Client: My target is an HTH cro/C1-type domain-containing protein from Enterocloster bolteae: MHIEIDLERLLKEKHKSKNFVCEECGLQRTQFNNYCKNKVSRVDLTILAKMCACLDCTPNDILKIVKETAKDE

My starting antibody Fv is: VH: EVQLVESGGGLVQPGGSLRLSCAASGFTFSIRKMHWVRQAPGKGLEWLGEILASSGLADYADSVKGRFTISADTSKNTAYLQMNSLRAEDTAVYYCARLGSRHDGAAFAYWGQGTLVTVSS VL: DIQMTQSPSSLSASVGDRVTITCRASQDNGSPLAWYQQKPGKAPKLLIYSTSNLESGVPSRFSGSGSGTDFTLTISSLQPEDFATYYCQQDDDDSFTFGQGTKVEIK

Predicted complex (target, then binder):
């Protein structure tokens, strides 16, 4: 069981751009892309709160529990 | 209300350097990204890079990485494009631009008038 | 990186004609698409944002549509002031990418 960040789907649903979130959260585009691509193992709680505020969502909308399913199944 | 004014264009020799300025007004500069876009004569638009003024952190198009530097001075509401190692193919009109609508934030609603840079021996 | 290909590269049309310009992305990145008008010696002007929304002050004869990789700008009844070059654009992961442009000429 692990957690994935589900930001790209949420952006489409909310009709928001990556730039919108970067400006609201004070993030460089590369930093935000690392979250979107799950190239991080930590999430700054301040950044998480800002993302929830600007996307009008909860942490559960961004952080998804993924059960370990073998890829060859 | 939103106004962007580029300056600093001119004639420069290959290998030379030039710094462009984008004076901004009519919005809170520190919380917005400023972008640079160029257009070679008779050609299309090419995005060059962006800076978030409050952080001073910039991102660049691959075509100009290492040669161009974007900076901002929030006390002057001004973004800069430092161009080094200029080549003939850098000849273009250079625009600064800002994205529009906070909801969409993916389209350039505000443009300056452009400043011409000519790289010629 | 996404490549944006516009069709046609140029066209000739008469006042009153319905004009359709297409823009094709090399892949679907889910980003909204914008359309710009540019007249000689002038900066680009935003016409359409978020694929189909008119920017403030843009005449209703302009419309945008499309999804995935295929997008269309339509001018329902061409006017003399519409002779210009039109560009599409998307926000890519690492950059902003413009189409090569479509020149609309009067003939």
């Amino acid at each position: 069981m692990h957690i994935e960040i589900d930001l790209e789907r949420l952006l489409k649903e909310k009709h928001k751009s990556k730039n919108f979130v970067c400006e609201e959260c004070g993030l460089q585009r590369t930093q935000f892309n690392n979250y979107c691509k799950n190239k991080v193992s930590r999430v700054d709680l301040t950044i998480l709160a800002k993302m929830c505020a600007c996307l009008d969502c909860t942490p559960n909308d961004i952080l998804k529990i993924v059960k370990e399913t073998a890829k060859d199944e | 209300e939103v106004q962007l004014v580029e300056s600093g264009g001119g004639l420069v020799q290959p290998g030379g350097s030039l710094r462009l300025s984008c004076a901004a007004s009519g919005f809170t500069f520190s919380i917005r990204k400023m972008h640079w876009v160029r257009q070679a004569p008779g050609k299309g638009l090419e995005w060059l890079g962006e800076i978030l003024a409050s952080s001073g952190l910039a991102d660049y198009a691959d075509s100009v990485k290492g040669r161009f530097t974007i900076s901002a001075d929030t006390s002057k509401n001004t973004a800069y494009l430092q161009m080094n190692s200029l080549r003939a193919e850098d000849t273009a009109v250079y625009y600064c631009a800002r994205l529009g609508s906070r909801h969409d934030g993916a389209a350039f609603a505000y443009w300056g008038q452009g400043t011409l840079v000519t790289v010629s021996s | 990186d996404i490549q944006m290909t516009q069709s046609p590269s140029s066209l000739s049309a008469s006042v009153g004609d319905r004009v359709t310009i297409t823009c094709r992305a090399s892949q679907d990145n889910g980003s909204p698409l914008a359309w710009y008008q540019q007249k000689p010696g002038k900066a680009p002007k935003l016409l359409i944002y978020s694929t189909s929304n008119l920017e403030s002050g843009v005449p209703s004869r302009f419309s945008g549509s499309g999804s995935g990789t295929d997008f269309t700008l339509t001018i329902s009844s061409l006017q003399p002031e519409d002779f210009a070059t039109y560009y599409c654009q998307q926000d890519d992961d690492d950059s902003f990418t413009f189409g090569q442009g479509t020149k609309v000429e009067i003939k």

How does it sit?

Consultant: Heavy-chain loops meet the target's Ser17, Asn19, Glu23 and Gly26 through Thr30, while acidic light-chain CDR-L3 faces its Lys18 and Arg29. Numbering runs sequentially along each chain. All structures and binding effects here are predicted, not measured.

Client: What is the net effect of phenylalanine in place of heavy-chain Lys33, together with serine in place of heavy-chain Ala106?

Consultant: A predicted gain in binding, so this mutant becomes the template. Lys33 hydrogen-bonds to target Asn19 and lies against Glu23. The ring gives up the Asn19 bond but covers both Cys22 and Glu23. Ser106 makes no lasting contact, and this mutant alone cannot divide the credit.

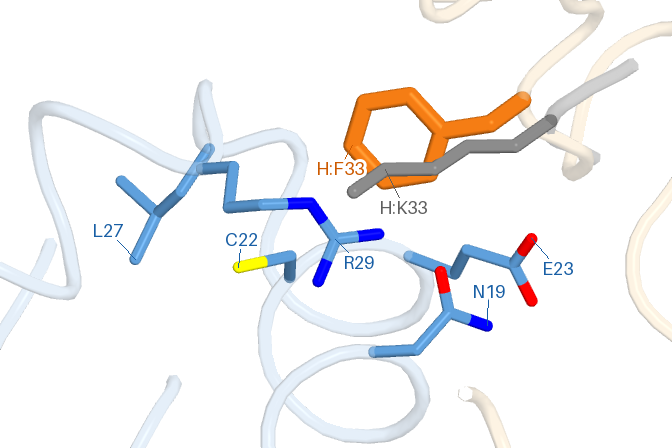
Heavy-chain Lys33 to phenylalanine near target Asn19, Cys22 and Glu23, with the old side chain gray, the new orange and the target blue. These views use one predicted model apiece and draw its polar contacts as dashes; the discussion ignores those that don't recur across predictions.

Client: Does binding rise with leucine in place of heavy-chain Phe33?

Consultant: No, it is predicted to fall. Leucine keeps the contacts with target Glu23 but loses Cys22, suggesting that this patch suits a broader side chain.

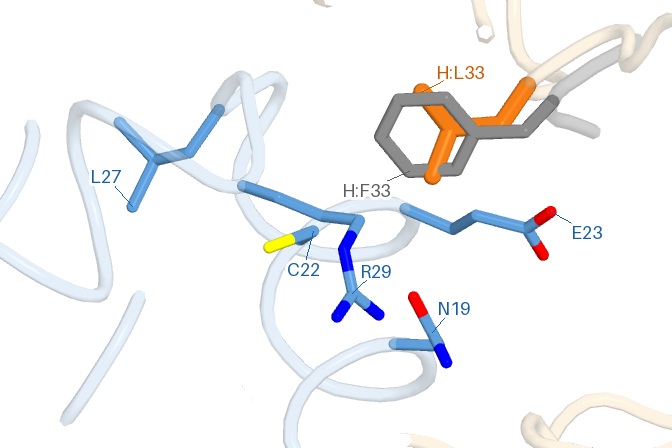
Heavy-chain Phe33 to leucine near target Cys22 and Glu23.

Client: Would glutamate in place of light-chain Phe96 improve our hit?

Consultant: Yes, a predicted improvement, and our new template. Phenylalanine only rests against target Arg29. As the pose shifts, glutamate forms a salt bridge with that arginine and a hydrogen bond to Asn19, probably a better match for such polar neighbors.

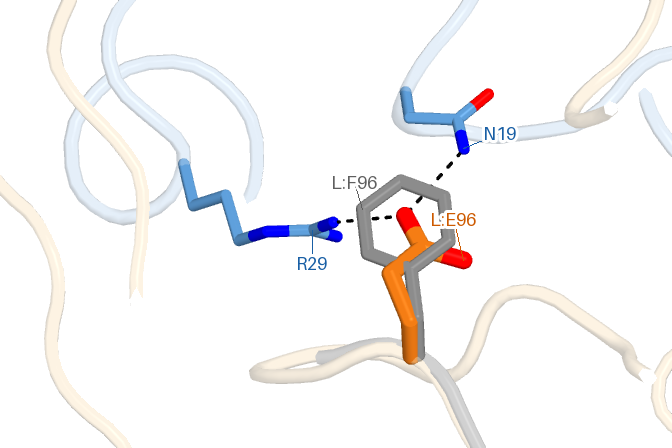
Light-chain Phe96 to glutamate near target Asn19 and Arg29, with the old binder overlaid on the new pose.

Client: What comes of glycine in place of heavy-chain Ala109?

Consultant: No net effect on predicted binding, so the template stands. Neither residue makes lasting contact with the target from this CDR-H3 position.

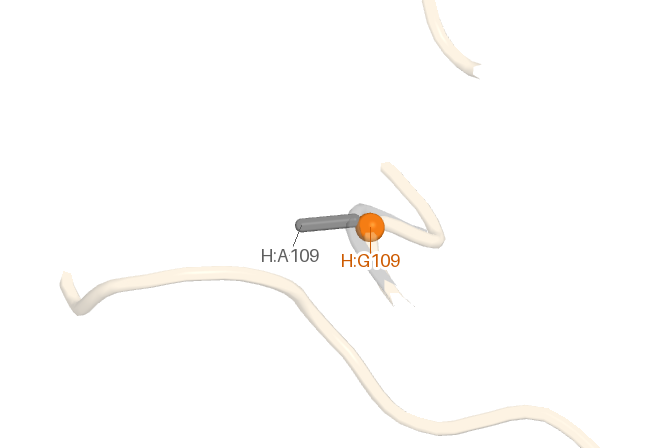
Heavy-chain Ala109 to glycine, with no target residue close enough to draw.

Client: Does binding rise with glycine in place of light-chain Asp92?

Consultant: Yes, it rises in the prediction, and we carry the swap forward. Both residues bond to target Arg29 through their backbone, so the carboxylate appears dispensable. Heavy-chain Ser106 also gains a hydrogen bond to target Ser17. Glycine may relax the loop or ease crowding among its negative charges.

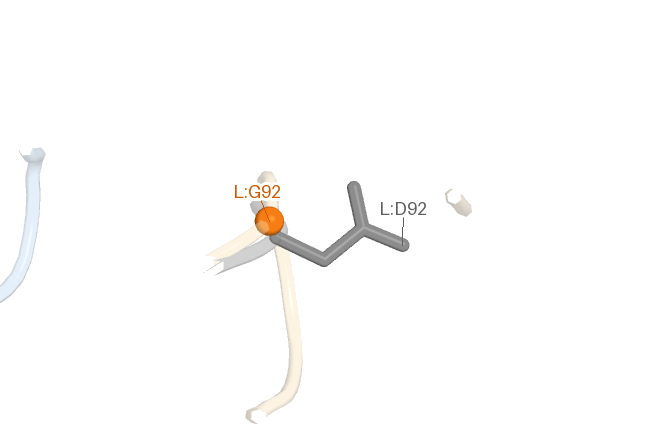
Light-chain Asp92 to glycine, with no target residue near enough to show.

Client: Would glycine in place of heavy-chain Ser106 be an improvement?

Consultant: No, it is predicted to be a lateral change, and serine stays. Ser106 hydrogen-bonds to target Ser17 and Asn19, while glycine reaches Asn19 through its backbone. The hydroxyl seems to add little.

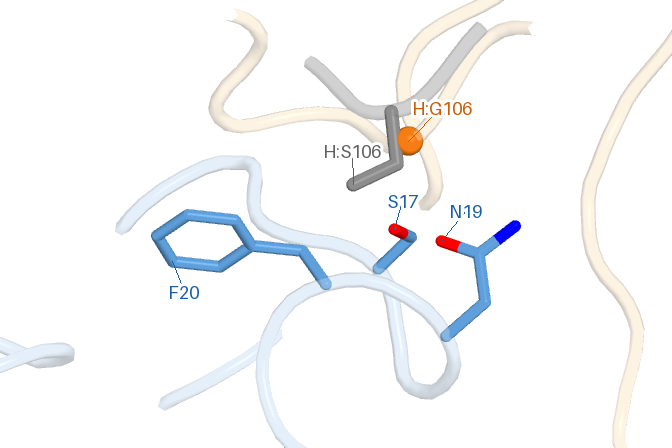
Heavy-chain Ser106 to glycine near target Ser17, Asn19 and Phe20.

Client: What is the net effect of serine in place of heavy-chain Ile31?

Consultant: A predicted loss in binding. Either residue only grazes target Glu23 from CDR-H1. The bond from heavy-chain Ser106 to target Ser17 disappears, but the previous mutant does without it, so the contacts leave this loss unexplained.

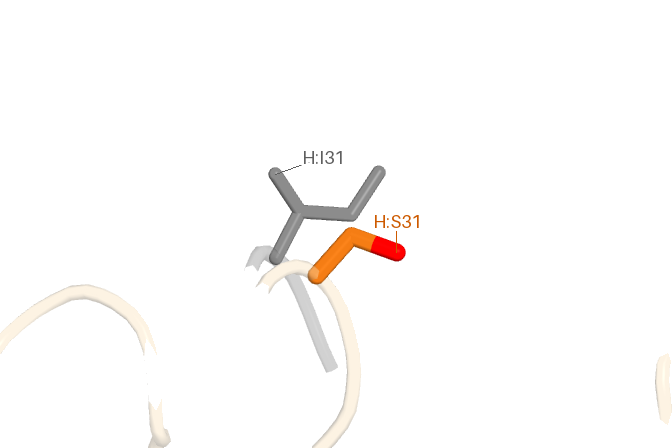
Heavy-chain Ile31 to serine, with no target residue in view.

Client: Does binding rise with aspartate in place of light-chain Glu96?

Consultant: No, modelled binding falls. Aspartate retains the hydrogen bond to target Asn19 but loses the Arg29 salt bridge. It has the same charge and is one carbon shorter, so reach is the likely problem.

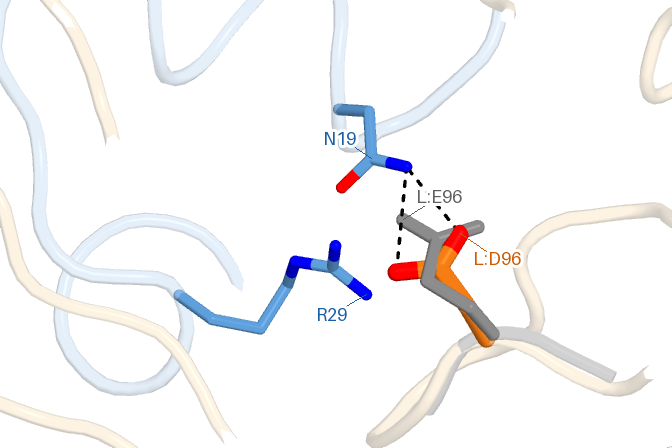
Light-chain Glu96 to aspartate near target Asn19 and Arg29.

Client: Would alanine in place of light-chain Asp91 improve our hit?

Consultant: No, a large predicted setback. Asp91 nestles against target Ser17 and Asn19, hydrogen-bonds to the backbone of Lys18 and Asn19, and forms a salt bridge with Arg29. Alanine keeps none of this. The carboxylate probably anchors the interface by joining two stretches of the target.

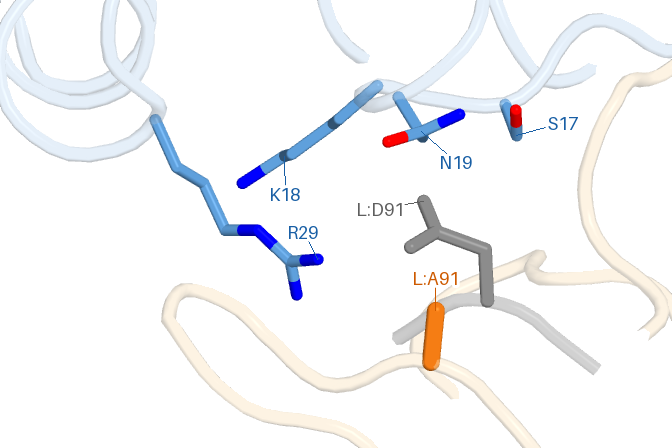
Light-chain Asp91 to alanine near target Ser17, Lys18, Asn19 and Arg29.

Client: What does lysine in place of heavy-chain Phe33 do overall?

Consultant: It brings a net loss in predicted binding. Lysine touches target Cys22, keeps the backbone bond to Glu23, and hydrogen-bonds to Asn19 and the Leu27 backbone, yet no longer lies against Glu23. This reversal isolates the ring's benefit, which plausibly comes from covering Cys22 and Glu23 together.

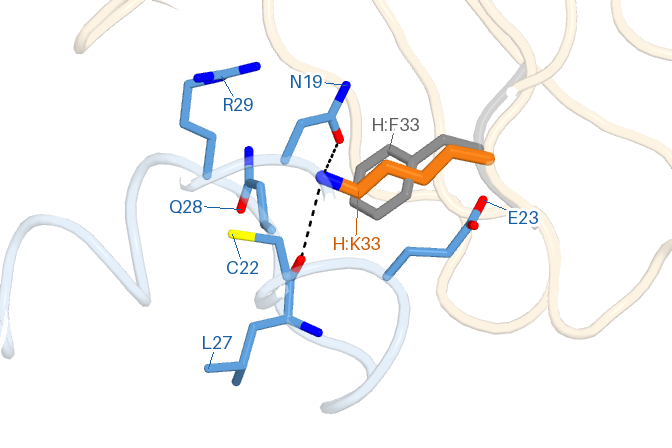
Heavy-chain Phe33 to lysine near target Asn19, Cys22, Glu23 and Leu27.

Client: Does binding rise with histidine in place of heavy-chain Leu99?

Consultant: No, it is expected to fall. Both sit against target Asn19, and histidine adds a hydrogen bond to it. However, light-chain Glu96 loses its own bond to that asparagine, and light-chain Asp91 stops pressing against it. Histidine may be disrupting better partners.

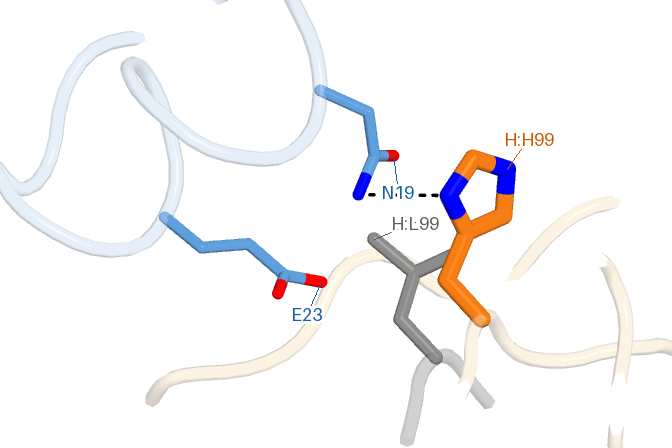
Heavy-chain Leu99 to histidine near target Asn19 and Glu23.

Client: Would leucine in place of heavy-chain Phe33, plus tryptophan in place of light-chain Pro32, be an improvement?

Consultant: No, the prediction is a large setback. Leucine again loses target Cys22, though it touches Asn19. Tryptophan extends proline's contact with target Lys16 and Ser17 to His15, while light-chain Asp91 loses hold of Ser17 and the Lys18 backbone. Its bulk may dislodge that anchor, but leucine is already unfavorable alone and tryptophan is not tried separately.

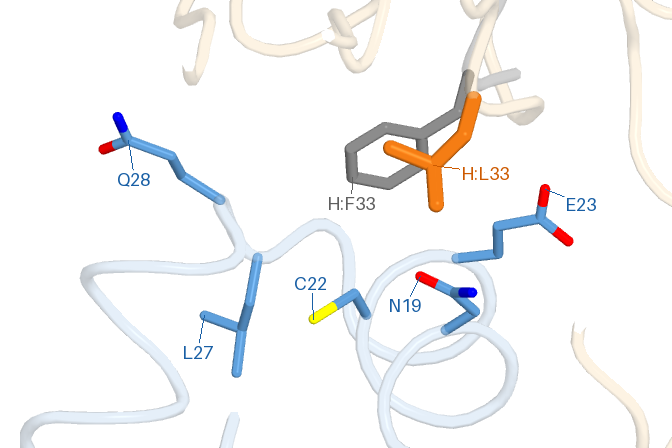
Heavy-chain Phe33 to leucine near target Asn19, Cys22 and Glu23.

Client: What is the net effect of leucine in place of light-chain Asn29?

Consultant: A large predicted loss in binding. Both only brush target Lys12, but light-chain Asp91 loses its Ser17 contact and Arg29 salt bridge, despite a new bond to Asn19. The effect looks indirect, perhaps through a change in the shape of CDR-L1.

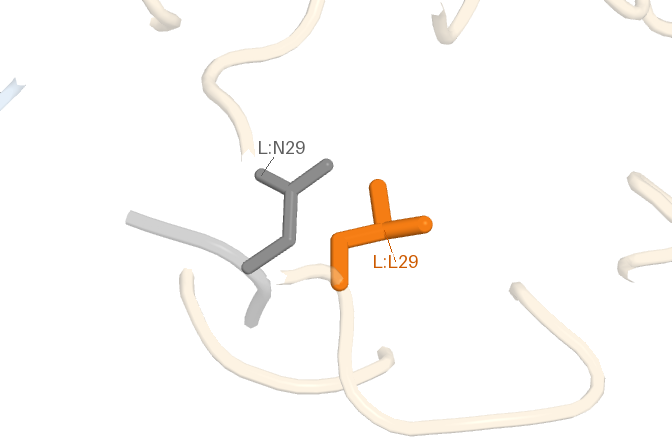
Light-chain Asn29 to leucine, with no target residue close enough to draw.

Client: Does binding rise with valine in place of heavy-chain Asp104?

Consultant: No, computed binding stays flat. Asp104 bonds to target Ser17 in the starting design but has no lasting contact in the template, and valine finds none either.

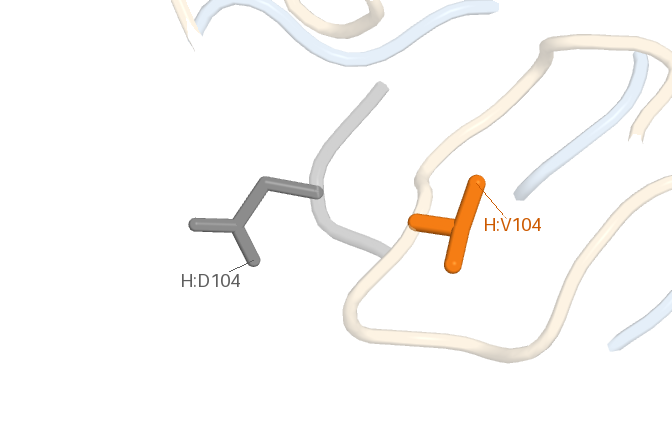
Heavy-chain Asp104 to valine, with the old binder overlaid on the new pose and no target residue in view.

Client: Would alanine in place of light-chain Ser31 improve our hit?

Consultant: No, a lateral change by prediction. Serine skims target Lys16 and Ser17, and alanine only Ser17. Heavy-chain Ser106 loses its Ser17 bond, again at no evident cost.

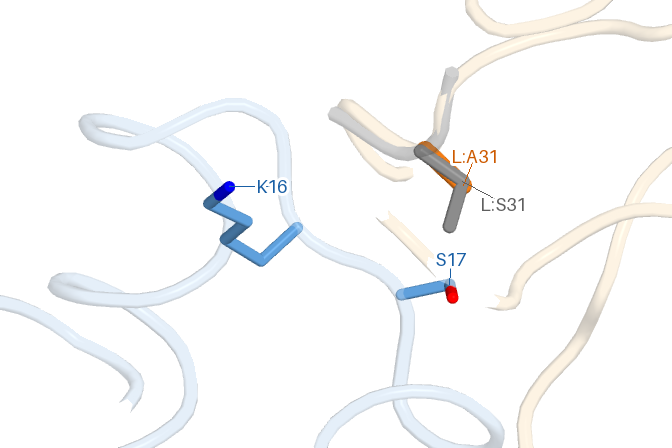
Light-chain Ser31 to alanine near target Lys16 and Ser17.

Client: What is the net effect of glycine in place of heavy-chain Ala58, with serine in place of heavy-chain Asp104?

Consultant: No net effect is predicted. Target Gln28 loses its bond to the Ala58 backbone and its close fit against heavy-chain Asp59, while position 104 remains out of contact. Those Gln28 contacts appear to have some slack.

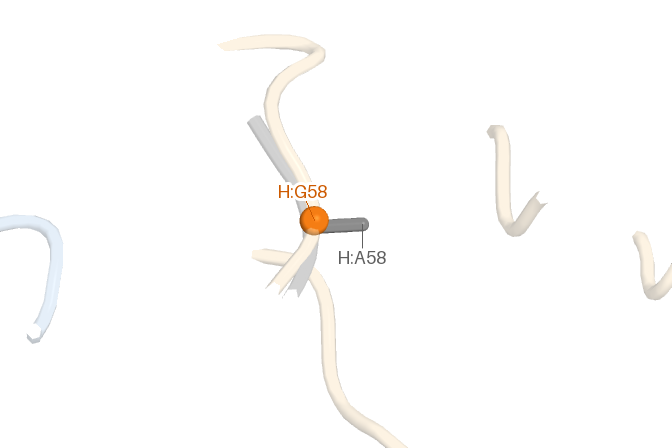
Heavy-chain Ala58 to glycine, with no target residue near enough to show.

Client: Which design comes out best?

Consultant: The template carrying heavy-chain Phe33 and Ser106 with light-chain Gly92 and Glu96. Its predicted binding is far better than the start's, with moderate confidence in the interface: VH: EVQLVESGGGLVQPGGSLRLSCAASGFTFSIRFMHWVRQAPGKGLEWLGEILASSGLADYADSVKGRFTISADTSKNTAYLQMNSLRAEDTAVYYCARLGSRHDGSAFAYWGQGTLVTVSS VL: DIQMTQSPSSLSASVGDRVTITCRASQDNGSPLAWYQQKPGKAPKLLIYSTSNLESGVPSRFSGSGSGTDFTLTISSLQPEDFATYYCQQDGDDSETFGQGTKVEIK

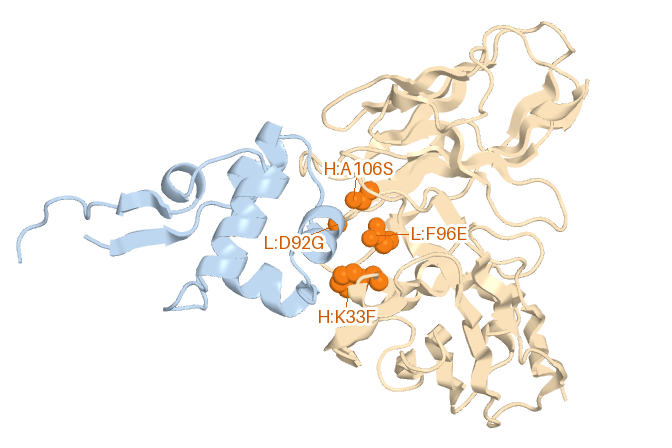
The final complex, with the target pale blue, the binder pale orange and side chains that differ from the start as orange spheres.

Client: So what does this target want from a binder?

Consultant: The predictions favor acids around the target's Arg29 and Asn19: aspartate at light-chain 91 and the longer glutamate at 96, with glycine preferred to another acid at 92. They favor phenylalanine at heavy-chain 33, spanning target Cys22 and Glu23, and leucine at heavy-chain 99 against Asn19.

They argue against removing or shortening those acids, putting histidine at heavy-chain 99 and, less certainly, adding bulk at light-chain 32. Light-chain Asn29 and heavy-chain Ile31 are best kept despite their faint contacts, whereas heavy-chain 104, 106 and 109 and light-chain 31 tolerate the swaps tried.